# Mutating a minibinder against universal stress protein F

The target was universal stress protein F from Rhodobacterales: MFNTILVPVALDHTETIARKLEVARQLRGPEGRIIAVSVFEGIPTYVAEYAMVKPDRTKMLQEIRRAFDVALTGQEDVERVTLAGKPGVVIATYADEIGADLIVTGASRPGSEGYALGSTASRLARRAPCSVLVVR

The starting design was a 63-residue minibinder: MKFIYRIIFPGPDKILVVDLPMYADSEEEAKEIAEEVAKRLSKIPGVELLSLKEITEEEFFNN

In silico complex, binder last:
Amino acid sequence: MFNTILVPVALDHTETIARKLEVARQLRGPEGRIIAVSVFEGIPTYVAEYAMVKPDRTKMLQEIRRAFDVALTGQEDVERVTLAGKPGVVIATYADEIGADLIVTGASRPGSEGYALGSTASRLARRAPCSVLVVR
Amino acid sequence: MKFIYRIIFPGPDKILVVDLPMYADSEEEAKEIAEEVAKRLSKIPGVELLSLKEITEEEFFNN
């Protein structure tokens, strides 16, 4: 039973989100939180952090919010967080900051049979401060 | 101590495979946690537990 569950999501590849959230729902406790986490990578962290402080001033964050709304249609009980940086690193840091006790992540790119973990899942399994569950 | 369990559920549309790396004080504790996870996930409509098996790090990272 888990009280704070992080679910990393790729907003441009939404087909696995429902499965991961279903897993999270079965494992959460009576007052459990499920937090969908999108990671914005490919830009310097200080740039992304500035955009997060002033979200109303960037179309980029408006588009992220819109993508979240589409991806989480019918999932109104799921909290939404956007992080910036290297996914495995920032997700683990955030888990520690909020006292998350489970991370539910996918294994690898669609179409591979999960022969090897993707970089995010691999890093989380090695570095996360809490339990990690990998949906293959 | 680190333990890894693989839990497999066949379903009507697709198979659900879940890997659970965890830290526990003993193998017995790790198995109990994995069994509780399997029990809860068995409530997902259309799936039934096929297997619960401890796996190695090599299997986890490469399979």

All structures and binding outcomes here were computed, and none was measured.

The site centred on the target's C-terminal strand. The binder's second strand ran alongside it, with Val17 and Asp19 hydrogen-bonded, backbone to backbone, to target Arg136 and Val134. On one flank, the binder's first helix lay against the target helix bearing Val23, Gln26 and Leu27. On the other, binder Phe60 and Phe61, in the second helix, rested on a patch around target Leu117 and Ala125.

Each candidate was made from the best design so far, the baseline, and compared with it.

## The flanking helices

Per the model, E36R, in the binder's first helix, probably enhanced recognition of the target. Neither glutamate nor arginine made a steady contact, and binder Lys2 lost its hydrogen bond to the backbone of target Ala125, so the contacts did not explain the gain. E36R was carried forward.

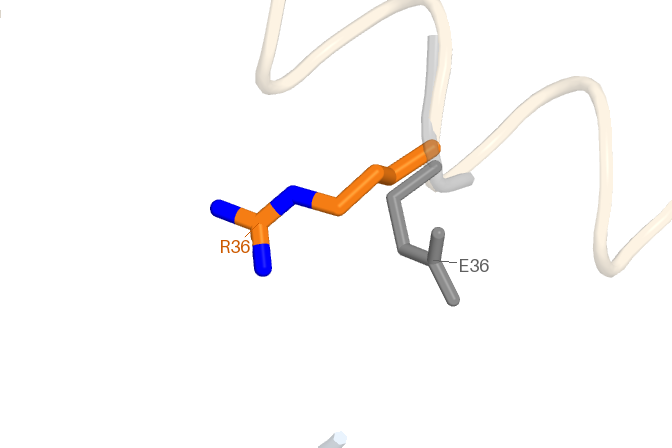
E36R is shown with the old side chain gray and the new one orange; target residues, blue in the close-ups, are too distant to appear here. Each close-up shows one of several predicted models, with close polar atoms joined by dashes; only those that persist from model to model count as bonds in the text.

With R40E/L41Y in the same helix, the target was predicted to be engaged far worse than by the baseline. Binder Arg40 had lain against target Met1 and Leu27 and hydrogen-bonded to the backbone of Gln26, while binder Leu41 had nestled against target Val23 and Leu27. The variant could not be placed reliably. Glutamate cannot donate that hydrogen bond, and tyrosine may have been too bulky, but the effects could not be separated.

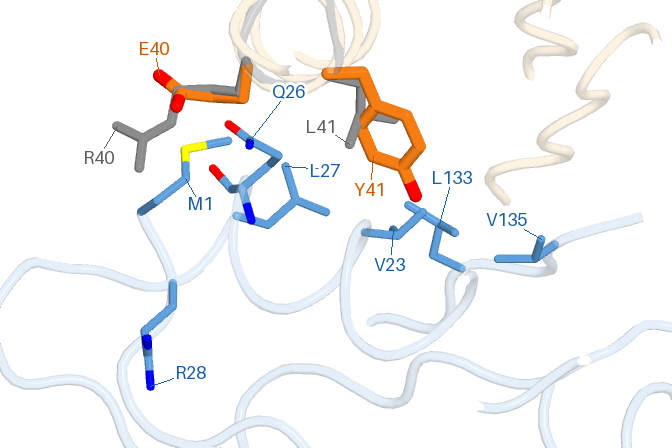
R40E/L41Y is laid onto the earlier design's pose, beside target residues including Met1, Val23, Gln26 and Leu27.

For the V17E/R40D variant, the predicted strength of binding shrank sharply, and no dependable complex emerged. Binder Val17 had both paired with and leaned on target Arg136. Glutamate might have complemented that charge, but it favors a strand less than valine does, and aspartate at binder position 40 lacks arginine's reach and hydrogen-bond donors. Either mutation could have been responsible.

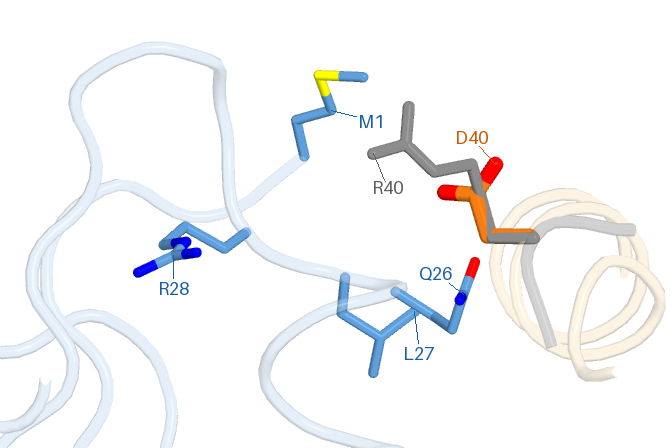
R40D is shown with target Met1, Gln26, Leu27 and Arg28.

The computed binding outcome for F61L, in the second helix, was a wash against the baseline. Binder Phe61 had covered target Leu117, Ser122, Ala125 and Arg126. Leucine gave up that packing but kept the backbone hydrogen bond to target Leu117, while binder Pro21 picked up contact with target Ala125. The ring therefore seemed dispensable, although the baseline retained it.

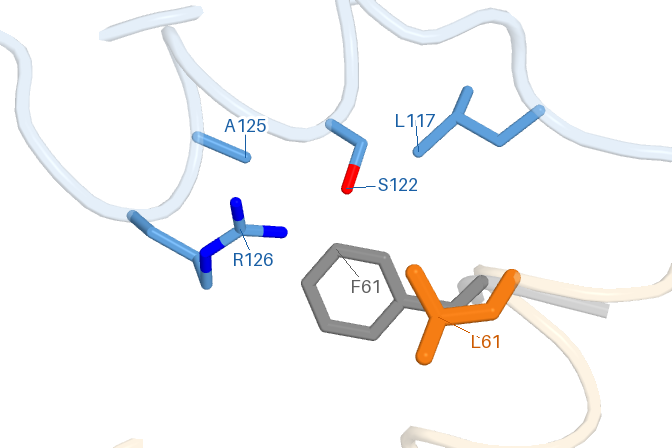
F61L is shown with target Leu117, Ser122, Ala125 and Arg126.

According to the model, K43S, in the first helix, probably impaired recognition. Lysine and serine alike only grazed target Gln26. Elsewhere, binder Val18 lost its packing against target Val135, and binder Asn63 gained a backbone hydrogen bond to target Arg136. Serine's lower helix propensity may have mattered, but the local contacts offered no explanation. Lysine stayed.

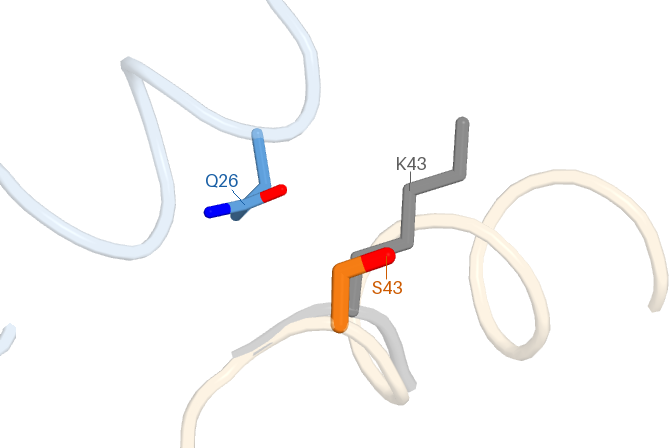
K43S is shown with target Gln26.

With V17Q/F61W in place, modelled engagement was far worse than the baseline's. No trustworthy arrangement remained to compare with the earlier contacts of binder Val17 on target Arg136 and binder Phe61 around target Leu117. Tryptophan may have crowded that patch. Alternatively, since both candidates that replaced Val17 fared badly, the binder strand may have depended on its β-branched side chain, though neither tested this alone.

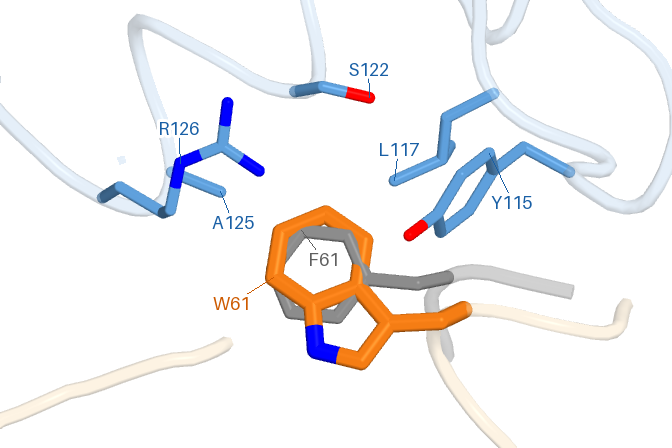
F61W is shown with target Tyr115, Leu117, Ser122, Ala125 and Arg126.

## The paired strands and the adjoining patch

For D19E, in the middle of the binder's second strand, the expected strength of binding fell. Glutamate preserved the backbone pairing with target Val134 and the salt bridge to Arg136, and added packing against that arginine. Binder Lys2 and Pro21 gained contacts with target Ala125, as did binder Arg36 with target Met1, while binder Phe61 lost its backbone bond to target Leu117. Perhaps the longer side chain kept the salt bridge only through a less favorable fit. Despite the added contacts, the mutation was dropped.

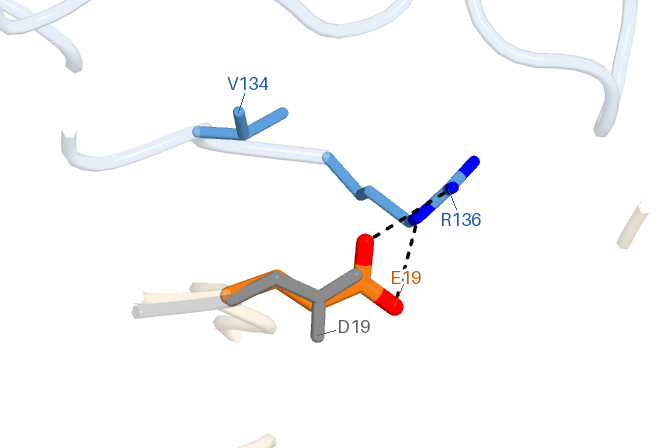
D19E is shown with target Val134 and Arg136.

Relative to the baseline, the predicted outcome for D19Y was a heavy loss, and the model found no convincing way to seat the binder. Tyrosine removed the charge that had paired with target Arg136 and put a large ring in its place. Together with the glutamate result, this suggested that the position suited a side chain both short and acidic.

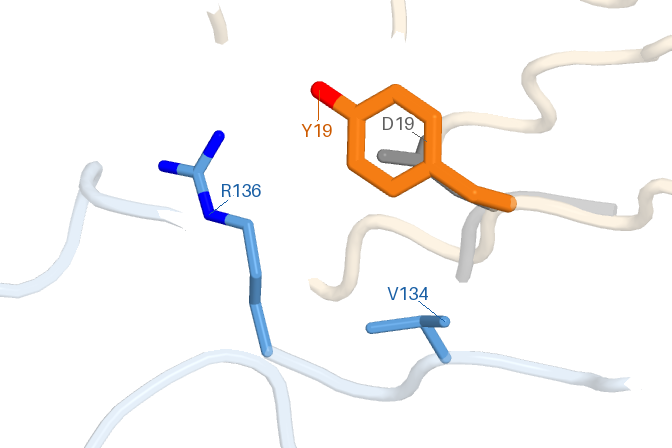
D19Y is shown with target Val134 and Arg136.

Per the model, P21V, farther along that strand, probably enhanced recognition by a wide margin. Proline had merely rested against target Val132, whereas valine formed a backbone-to-backbone hydrogen bond with it. Proline has no amide hydrogen to donate, so a strand-favoring residue with a free NH plausibly extended the pairing between the proteins.

Binder Lys2 also regained its bond to target Ala125, and binder Arg36 settled against target Met1. The backbone bond between binder Phe61 and target Leu117 disappeared, so it was apparently not essential. P21V joined E36R in the baseline.

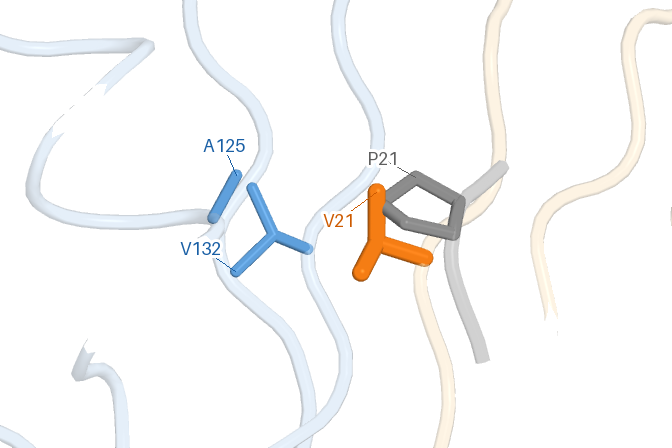
P21V is shown with target Ala125 and Val132.

With P10D/F61Y added, the target was predicted to be engaged better than by the baseline. Binder position 10, in the first strand, had no persistent contact before or after. Binder Tyr61 kept the ring's packing against target Leu117, Ser122 and Arg126, though not Ala125. A hydroxyl may have suited this partly polar patch, or aspartate may have helped the binder's own fold. Neither could be credited alone, and both were carried forward.

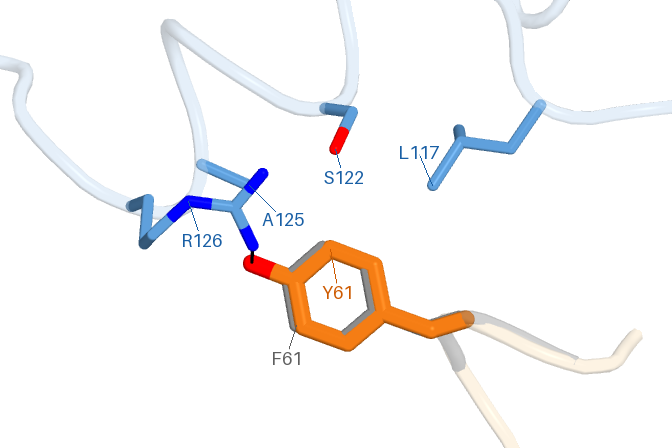
F61Y is shown with target Leu117, Ser122, Ala125 and Arg126.

## The first helix and the strand beside it

For the R40N/K53R variant, the computed strength of binding persisted. Binder Arg40 had bonded to the backbone of target Gln26 and lain against Leu27, whereas the shorter asparagine only brushed these residues and target Met1. Binder position 53, in the third strand, made no steady contact either way. Arginine's contacts appeared less important than they had looked, and the baseline was unchanged.

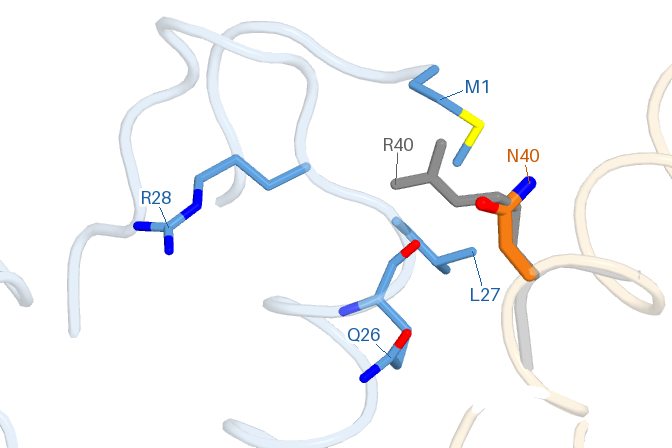
R40N is shown with target Met1, Gln26, Leu27 and Arg28.

The modelled outcome for L20S, in the second strand, was a large loss against the baseline. Leucine had packed against target Leu133, while serine scarcely reached it or Val132. Binder Val18 also came off target Val135, and a new contact between binder Arg40 and target Met1 did not compensate. The paired strands probably relied on hydrophobic packing that a small polar residue could not supply.

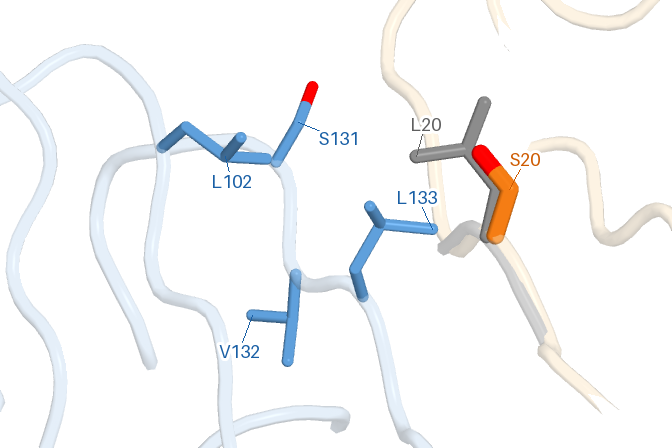
L20S is shown with target Leu102, Ser131, Val132 and Leu133.

In the model, R40T/P45L probably impaired recognition severely. Threonine kept contact with target Leu27 but lost the bond to Gln26. Binder position 45, in the loop after the first helix, only skimmed target Glu22 as either residue, and binder Tyr23 gained contact with target Cys130. Asparagine had lost the same bond without evident cost, so the contacts were a poor explanation. A β-branched residue in the helix, or a loop deprived of its proline, may have disturbed the binder's shape.

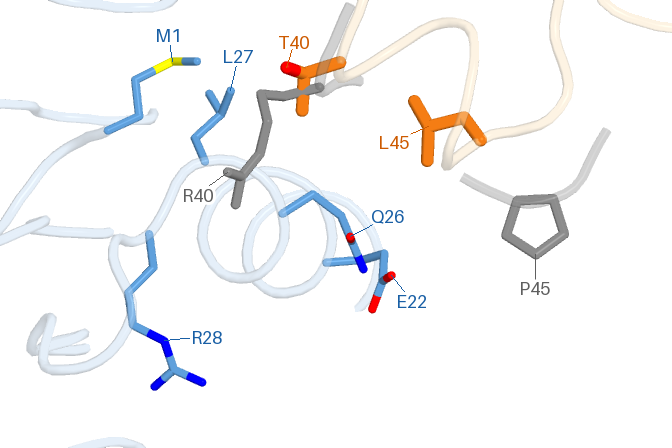
R40T/P45L is shown with target Met1, Glu22, Gln26, Leu27 and Arg28.

With I33V in the first helix, the target was expected to be engaged about as well as by the baseline. Isoleucine had made no lasting contact; valine lightly touched target Met1, against which binder Val37 now packed. These peripheral changes seemed to matter little, and the mutation was not kept.

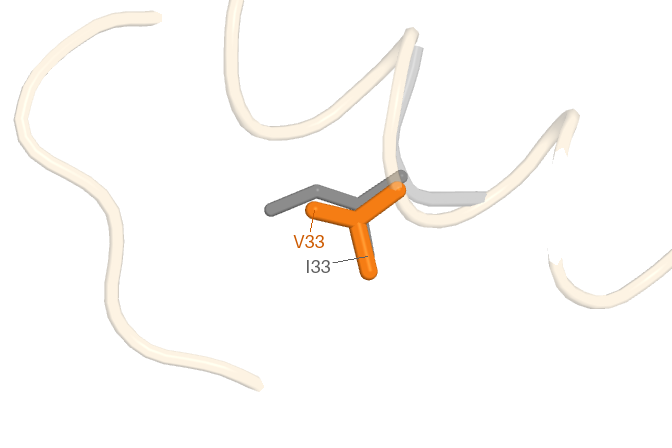
I33V is shown with no target residue near enough to be drawn.

For R40N alone, predicted binding strength held about level. Again the bond to target Gln26 and the packing against Leu27 gave way to glancing contacts with those residues and Met1. Asparagine was thus tolerated without help from K53R, but the baseline kept arginine.

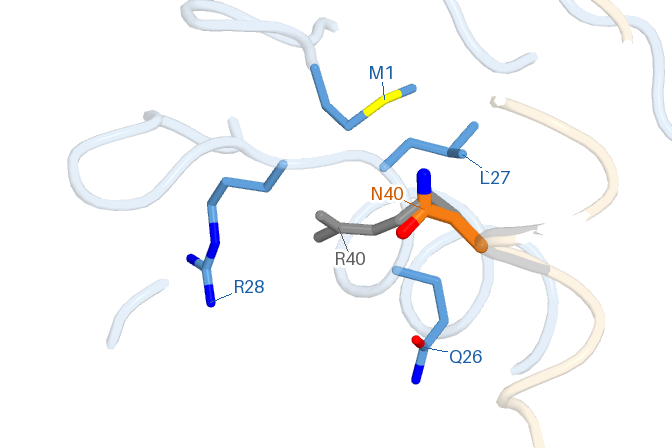
R40N is shown beside target Met1, Gln26, Leu27 and Arg28.

Compared with the baseline, the computed outcome for E35Q/R40N was a wash. Binder Asn40 made the same faint contacts in place of arginine's firmer ones, and position 35 of the same helix had no steady partner on the target, whether charged or neutral. Neither mutation was adopted.

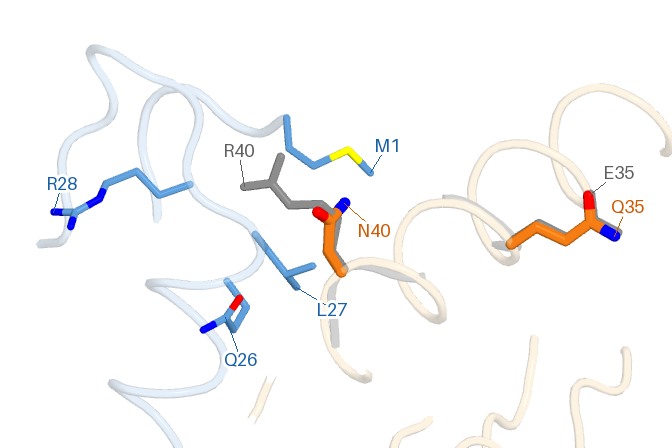
E35Q/R40N is shown with target Met1, Gln26, Leu27 and Arg28.

## The whole interface

The best design carried P10D/P21V/E36R/F61Y and was predicted, with a confidently modelled interface, to bind far better than the start: MKFIYRIIFDGPDKILVVDLVMYADSEEEAKEIAERVAKRLSKIPGVELLSLKEITEEEFYNN

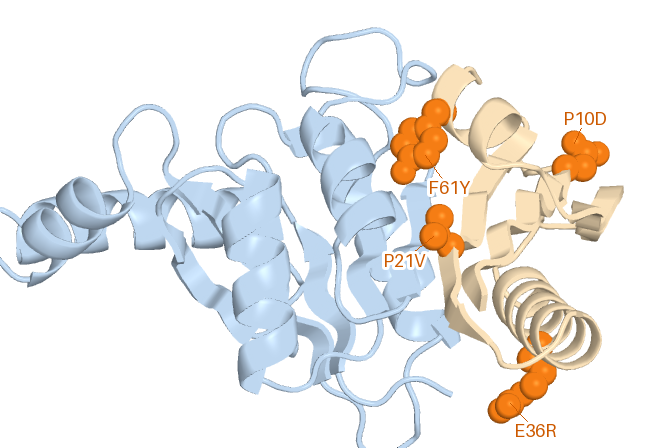
The final complex is shown with the target pale blue, the binder pale orange and the side chains that differ from the start as orange spheres.

Above all, the predictions favored a binder strand paired with target Val132, Val134 and Arg136. On the binder, that meant valine rather than proline at 21, a hydrophobic leucine at 20 against target Leu133, and a short, acidic aspartate at 19 facing target Arg136. Binder Val17 and Val18 completed the strand's packing, although neither was tested alone.

On one flank, the favored design set nonpolar binder Val37 and Leu41 against target Leu27, with Leu41 also reaching target Val23, and binder position 40 accepted arginine or asparagine. On the other, binder Phe60, never varied, lay on target Leu117, Ala125 and Val134. Binder position 61 tolerated leucine in place of phenylalanine, and tyrosine there was favored together with P10D. Arginine was preferred to glutamate at binder position 36, for no clear structural reason.

The predictions argued against lengthening binder Asp19 or making it aromatic, and against serine at 20 or 43. They also disfavored an acid or threonine at 40, glutamate or glutamine at 17, tyrosine at 41, leucine at 45 and tryptophan at 61, but those warnings came only from paired mutations.